The surface this binder covers is a largely hydrophobic patch, formed by helices and loops and edged with polar and charged side chains. It belongs to a bacterial protein containing a winged helix-turn-helix domain, and the binder is a three-helix miniprotein of 63 residues. Every structure and binding effect described here is a computational prediction, not a measurement.

Target: MPLKKKAPSAVSKSIKAVRPPKPLAAPASASAAAPAPNSKAPWTFLTNHSHVLLLIARDPESRMRDVAQQVGITERAVQRIVDDLQEYGVLSVVKRGRRNTYTVNMRLPLRHPVENRRRVGDLIGMVNG

Starting binder: SEVERLLRRAIDLLERNRGREEAVEGEIGRLIERMFRAIERMEDPVEKRRHAIALLDFAFFYQ

Predicted structure:
């Protein structure tokens, strides 16, 4: 079955315009080469997007070099992830010469309905708090 | 752990229902809420953090 039917349907629209299309179509965890999201180690599908988001949420003046070092990827890869997070609407950036300051939208809903109105910020708070 | 079992169930449910995800969206949402509650009860901050990251990855980024 093609993945097309699951992603762009009414669910994407019901999440509002701040939820861009899935830019993670081929992250290391979601590629066809890693269809084993049910691998023997259940923690193996942590995406770099989650890691980058959490680091930036902890330090809104993060430097891309430092984020890249902590995540273990290149600065170019971090920049692509930051661009994706901005497209998702979860991250905003203000540039001031040599500085970037980030703002995380803690109020974005999760991708699946949750009766208690859980938001991205609820998970970030559990991790960083 | 309970969170690991719930996460595996949620992933399996989504994968087995590709093409008709709407039919299982409510159950996936309930599994996510159970994972939230289980993580909130965890006493070990290292384990709480690991599970919260996994839940964030599934509930926001996984496709």
């Amino acid at each position: 079955m093609p993945l097309k039917k699951k992603a762009p349907s009414a669910v994407s629209k019901s999440i509002k315009a701040v939820r861009p299309p899935k830019p993670l179509a081929a992250p290391a965890s979601a590629s066809a080469a890693a269809p084993a999201p049910n691998s023997k180690a259940p923690w193996t599908f942590l995406t770099n997007h989650s890691h980058v988001l959490l680091l930036i949420a902890r330090d809104p003046e993060s430097r891309m070099r430092d984020v890249a070092q902590q995540v273990g990827i290149t600065e170019r890869a971090v920049q692509r992830i930051v661009d994706d997070l901005q497209e998702y609407g979860v991250l905003s950036v203000v540039k001031r010469g040599r500085r970037n300051t980030y703002t995380v939208n803690m109020r974005l809903p999760l991708r699946h309905p949750v009766e208690n109105r859980r938001r991205v910020g609820d998970l970030i708070g559990m991790v960083n708090g | 752990s309970e969170v690991e079992r719930l996460l595996r169930r949620a992933i399996d449910l989504l994968e087995r229902n590709r093409g008709r995800e709407e039919a299982v969206e409510g159950e996936i949402g309930r599994l996510i809420e159970r994972m939230f509650r289980a993580i909130e009860r965890m006493e070990d901050p290292v384990e709480k953090r690991r599970h919260a990251i996994a839940l964030l990855d599934f509930a926001f980024f996984y496709q």

At the outset, the binder's second helix lies along the target from His112 to Met126, while its third helix and tail reach target Trp43, Ser50, Tyr88 and Leu110. Each variant is built on the best design so far, the incumbent, and compared with it.

Does Phe58Leu cost us anything in binding to the target?

Result: No cost; predicted binding holds about level. In the binder's third helix, Phe58 only grazes target His112, and leucine finds no steady partner. The pose shifts and binder Asp57 loses its hydrogen bond to target Thr47. The ring appears dispensable, but a tie leaves the incumbent in place.

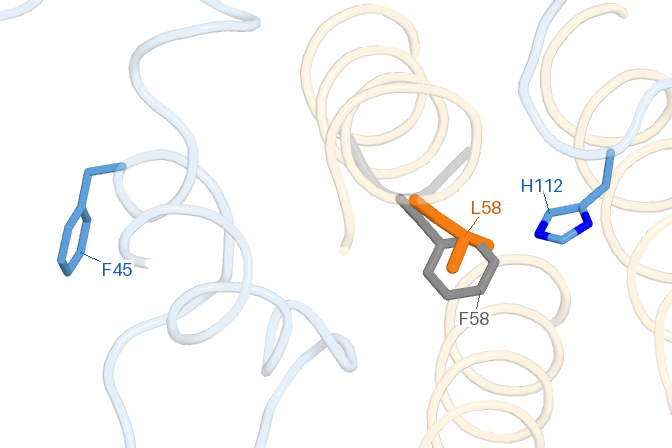
Phe58Leu near target Phe45 and His112, with the old side chain gray, the new one orange and target residues blue. Dashes in these pictures mark polar contacts in a single prediction; the description keeps to bonds found in a majority of the models.

How should Asp57Gln/Ala59Leu be ranked against the incumbent?

Result: Far below it in predicted binding. Binder Asp57 hydrogen-bonds to target Thr47 and Ser50, while Ala59 rests on target Leu110 and makes a backbone hydrogen bond with Arg111. The variant cannot be placed reliably. Glutamine may be too long for those polar partners, or leucine too bulky; we cannot separate the two.

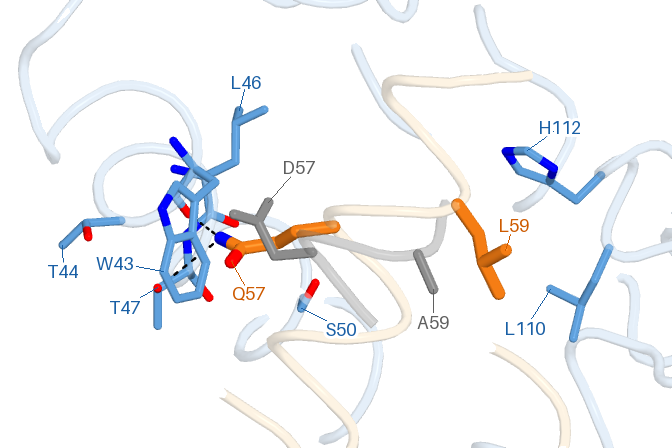
Asp57Gln/Ala59Leu with target Thr47, Ser50 and Leu110.

Verdict on Glu40Arg?

Result: Beneficial, as modelled, and it becomes the incumbent. This second-helix position trades a salt bridge with target Arg118 for a like charge beside it, while still touching target Met126. Charge alone would suggest a loss. The pose shifts, and binder Asp57 gains a backbone hydrogen bond with target Ser50 as some packing is lost, but the contacts do not clearly explain the gain.

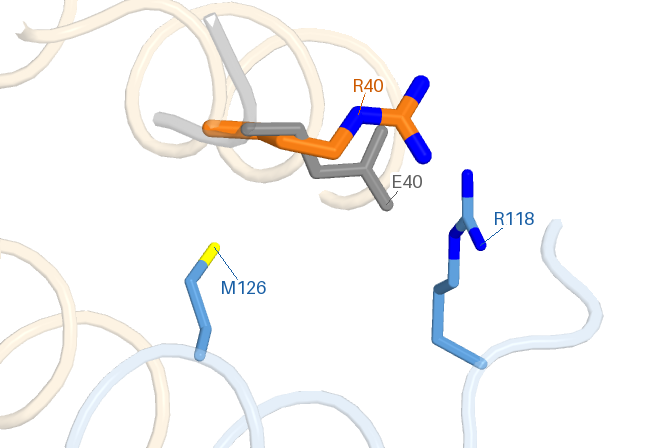
Glu40Arg beside target Arg118 and Met126.

Is there a price for Leu56Gly/Gln63Thr?

Result: Yes, a large predicted loss. In the incumbent, third-helix Leu56 lies against target Ser50 and Leu123, and terminal Gln63 against target Pro21 and Pro23. The variant has no dependable pose. Glycine removes a hydrophobic side chain and tends to loosen helices, a plausible cause, though the threonine may contribute.

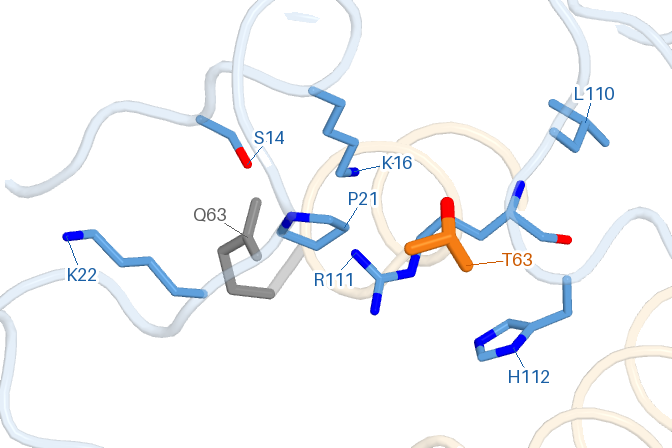
Gln63Thr near target Pro21 and Arg111, with the variant laid onto the earlier design's pose.

Where does Arg50Gln rank against the incumbent?

Result: About level in predicted binding, so the incumbent stays. Neither side chain at this third-helix position keeps hold of the target. The pose moves and binder Asp57 regains packing against target Thr47, to little effect.

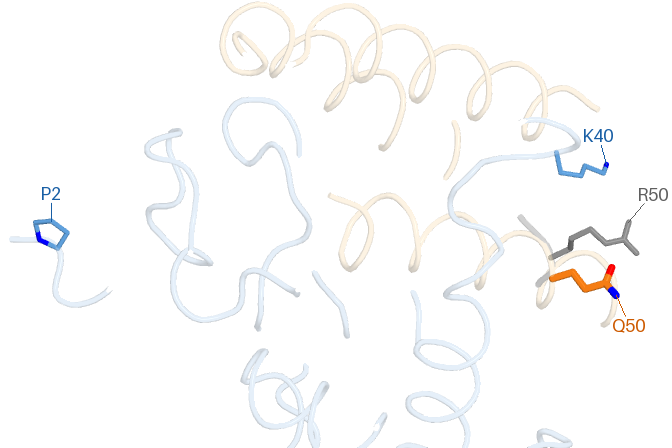
Arg50Gln with target Pro2 and Lys40.

What is the verdict on Ile11Met/Tyr62Pro?

Result: Beneficial in the prediction, and both mutations carry forward. In the first helix, methionine gives up isoleucine's contact with target Trp43. In the tail, Tyr62 touches target Leu46 and has a backbone hydrogen bond with Arg111, whereas proline settles against target Tyr88. As the pose shifts, binder Glu25 gains a hydrogen bond to target His112 and binder Leu56 reaches target Leu54, though binder Arg30 loses a salt bridge with target Glu115. Proline may usefully stiffen the tail, but neither mutation can claim the credit alone.

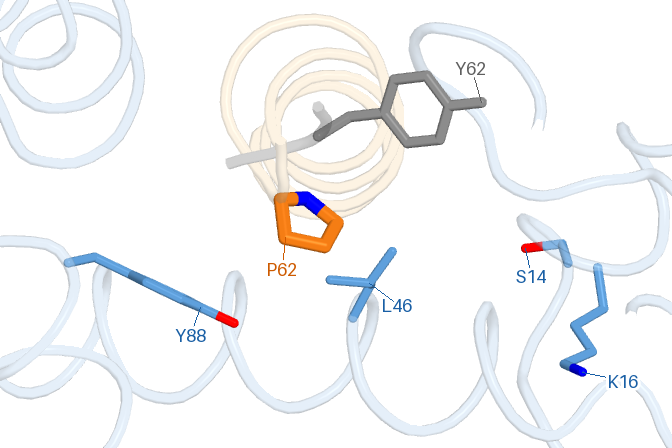
Tyr62Pro with target Leu46 and Tyr88.

Does Arg9Glu cost us any binding?

Result: Yes, predicted binding falls. Neither residue at this first-helix position has a steady target contact, yet the pose shifts. The contacts leave the loss unexplained; reversing a charge might disturb the binder's own fold.

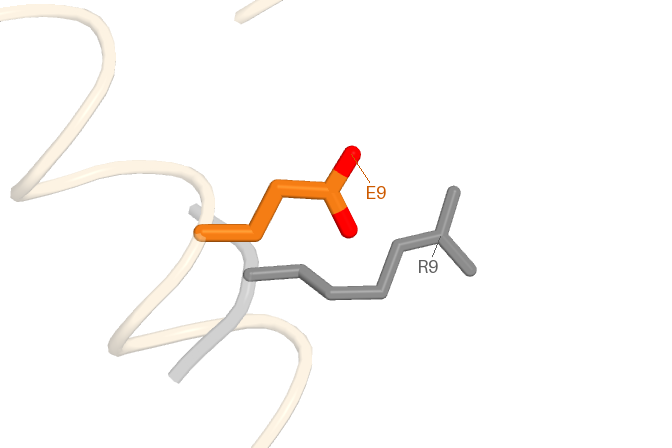
Arg9Glu, with no target residue near enough to be drawn.

How does Ala59Phe rank against the incumbent?

Result: Far below it, as computed. The new ring keeps alanine's contact with target Leu110 and the backbone bond with Arg111, and also touches target His112. But the pose shifts, and binder Glu25 and Ile28 both lose that histidine. The ring probably crowds out the second helix, suggesting that position 59 has little spare room.

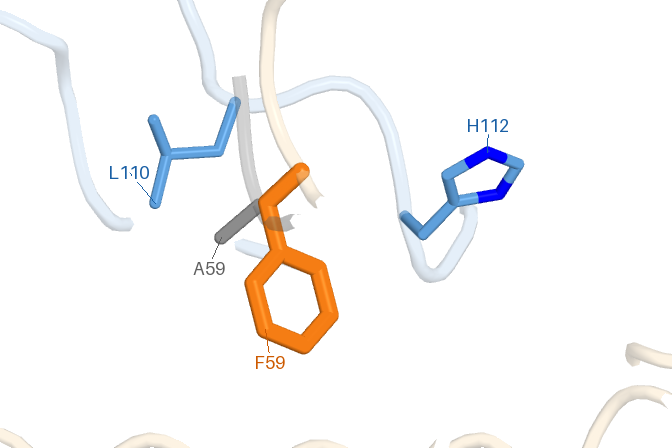
Ala59Phe with target Leu110 and His112, the old binder laid onto the new pose.

Verdict on Phe36Tyr?

Result: Detrimental to predicted binding. Both rings, projecting from the second helix, touch target Arg118, Asp122, Leu123 and Met126. Elsewhere, target Tyr88 exchanges binder Phe61 for Phe60 as a partner, and binder Glu25 loses its hydrogen bond to target His112. The added hydroxyl gains no hydrogen bond of its own and may fit poorly in a partly greasy site.

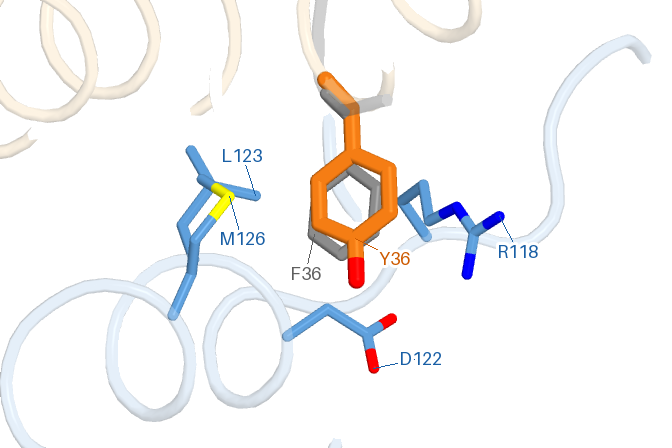
Phe36Tyr among target Arg118, Asp122, Leu123 and Met126.

Do we lose binding with Leu56Phe/Pro62Tyr?

Result: Yes, predicted binding drops sharply. Binder Phe56 keeps target Ser50 and Leu123 but exchanges Leu54 for Leu53, Val120 and Ile124. The restored Tyr62 leaves target Tyr88 and merely brushes Leu46. The binder shifts, and its Glu25 lets go of target His112. The larger residue at 56 may wedge the interface out of position, although losing the proline could also matter.

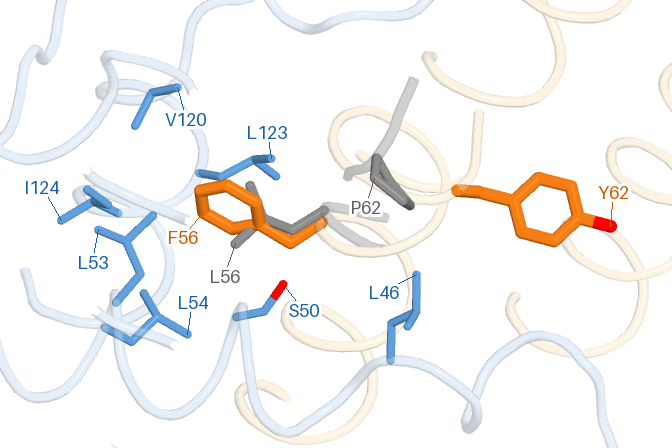
Leu56Phe/Pro62Tyr with target Leu46, Ser50, Leu54 and Leu123.

How should we rank Glu25Lys/Leu56Phe/Phe60Tyr?

Result: Far below the incumbent in modelled binding. Second-helix Lys25 lies against target Pro113 and Glu115, without glutamate's hydrogen bond to His112. Binder Phe56 again leaves target Leu54, and Tyr60 trades target Leu110 for Arg111. In the shifted pose, binder Ile28 and Ile32 also lose target His112. Both variants with Phe56 fare badly, which casts suspicion on it without isolating it.

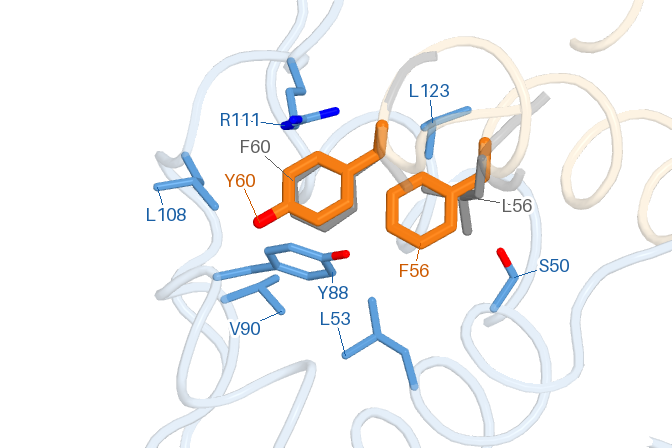
Phe60Tyr and Leu56Phe with target Ser50, Val90, Leu108, Arg111 and Leu123.

And the verdict on Phe60Met?

Result: Strongly detrimental, by prediction. At the end of the third helix, Phe60 sits among target Val90, Leu108, Leu110 and Val120. Methionine keeps the valines but leaves both leucines for target Leu53 and Tyr88. The pose moves, and binder Glu25 loses target His112. This pocket seems to favor a rigid, wholly nonpolar ring over a flexible chain.

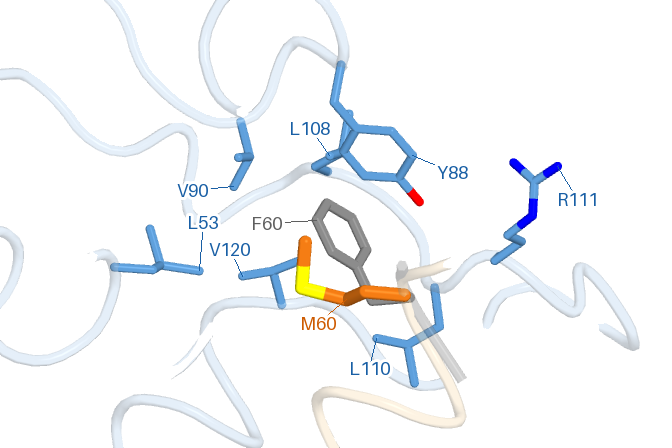
Phe60Met among target Tyr88, Val90, Leu108, Leu110 and Val120.

Does Arg49Ile cost us anything?

Result: Yes, much of the predicted binding is lost. Isoleucine keeps this third-helix position against target Val127 and removes a like charge near target Arg58, which sounds helpful. Yet the pose shifts, and binder Glu25 and Arg30 lose packing on target His112 and Glu115, respectively. The local contacts do not account for so large a loss.

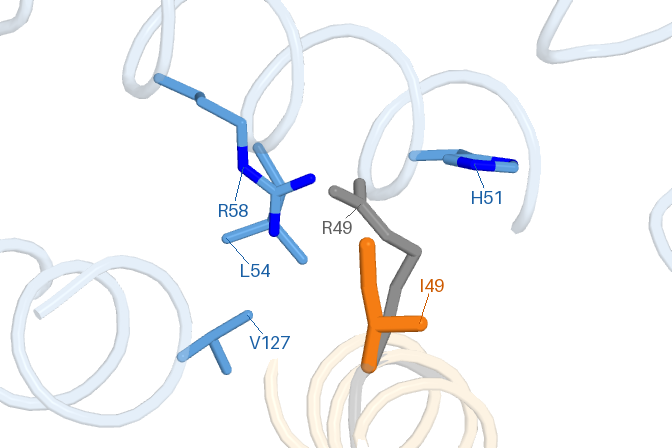
Arg49Ile near target Arg58 and Val127, the old binder laid onto the new pose.

Where does Glu25Leu/Lys48Thr stand against the incumbent?

Result: Far below it in predicted binding. In the incumbent, Glu25 hydrogen-bonds to target His112 and touches Val114, while third-helix Lys48 leans on target Met126. No reliable pose emerges for the variant. Leucine cannot make that hydrogen bond, and threonine is shorter and less suited to a helix, so either could be responsible.

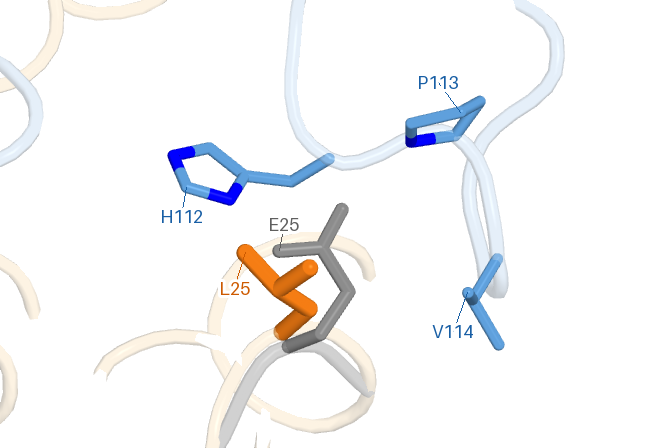
Glu25Leu near target His112, Pro113 and Val114, with the variant laid onto the earlier design's pose.

Verdict on Gly26Pro/Ala52Gly/Ala54Met?

Result: Beneficial, as computed, and all three mutations join the incumbent. In the third helix, Met54 reaches target Trp43, where alanine has no steady contact, while Gly52 only skims target Val127. Second-helix Pro26 loses glycine's faint contacts with target Val114 and Glu115. Binder Phe60 gains packing and a backbone hydrogen bond with target Tyr88, and binder Ala59 slips off target Leu110. Methionine against tryptophan is an appealing explanation, but is not tested alone.

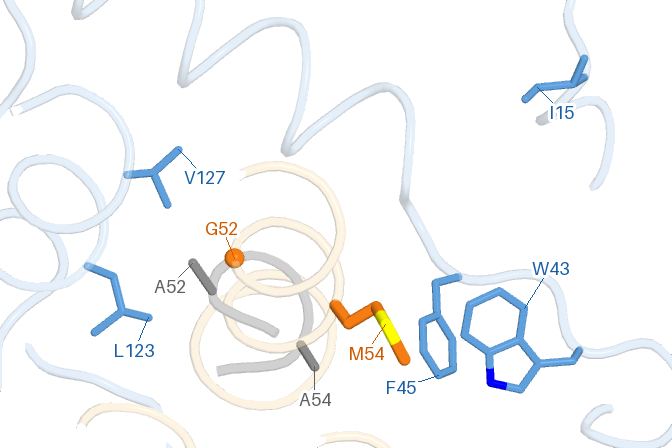
Ala54Met and Ala52Gly with target Trp43, Leu123 and Val127.

Does Glu15Ala/Phe36Leu cost us binding?

Result: Yes, predicted binding weakens. First-helix position 15 has no steady target contact either way. Binder Leu36 retains target Arg118, Leu123 and Met126 but misses Asp122, while binder Phe58 picks up target His112. Together with the tyrosine result, this suggests phenylalanine best fits position 36, though Ala15 may share the blame.

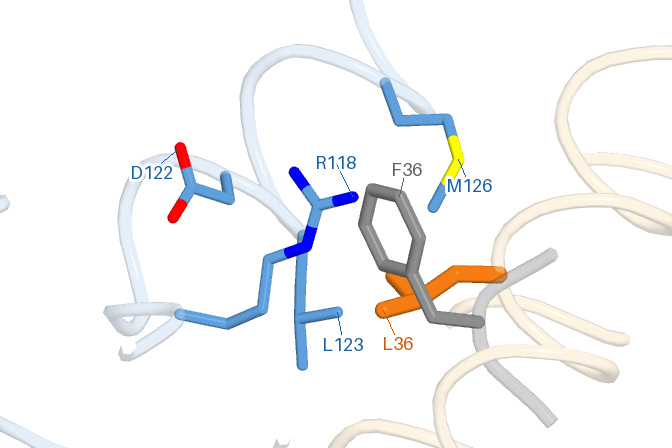
Phe36Leu among target Arg118, Asp122, Leu123 and Met126.

The best design overall carries Ile11Met/Gly26Pro/Glu40Arg/Ala52Gly/Ala54Met/Tyr62Pro. Its predicted binding is far better than the starting binder's, and its interface is modelled with confidence.

Final binder: SEVERLLRRAMDLLERNRGREEAVEPEIGRLIERMFRAIRRMEDPVEKRRHGIMLLDFAFFPQ

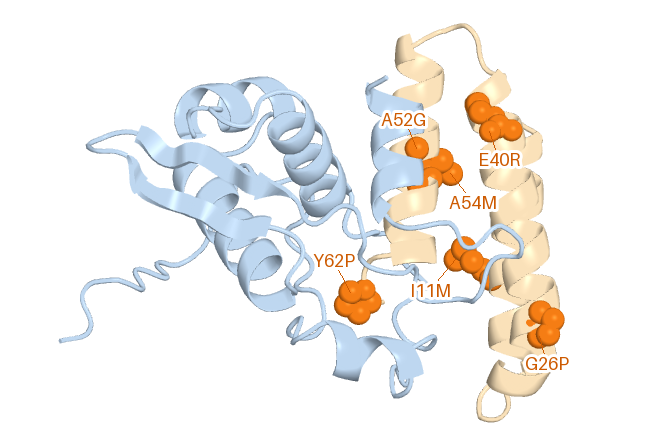
The whole final complex, with the target pale blue, the binder pale orange and side chains that differ from the start as orange spheres.

What, then, does this target want? The predictions favor a closely fitted hydrophobic core on the binder: Phe60 in the target's pocket of Val90, Leu108, Leu110 and Val120, Phe36 against target Leu123 and Met126, and a small residue at 59. Leu56 against target Leu54 and Leu123 also looks preferred, though it is only changed alongside other positions. Binder Phe61, never varied, lies against target Leu53, Leu85 and Tyr88.

Around that core, the favored designs keep short polar anchors, Asp57 for target Thr47 and Ser50 and Glu25 for target His112. Arginine is preferred to glutamate at binder positions 9 and 40, and to isoleucine at 49, for reasons the contacts leave open. Met54 on target Trp43 and Pro62 on target Tyr88 each belong to a successful combination. The predictions argue against bulk at 59 and probably 56, against replacing the rings at 36 and 60, and against buying a local contact at the expense of the second helix's hold on target His112.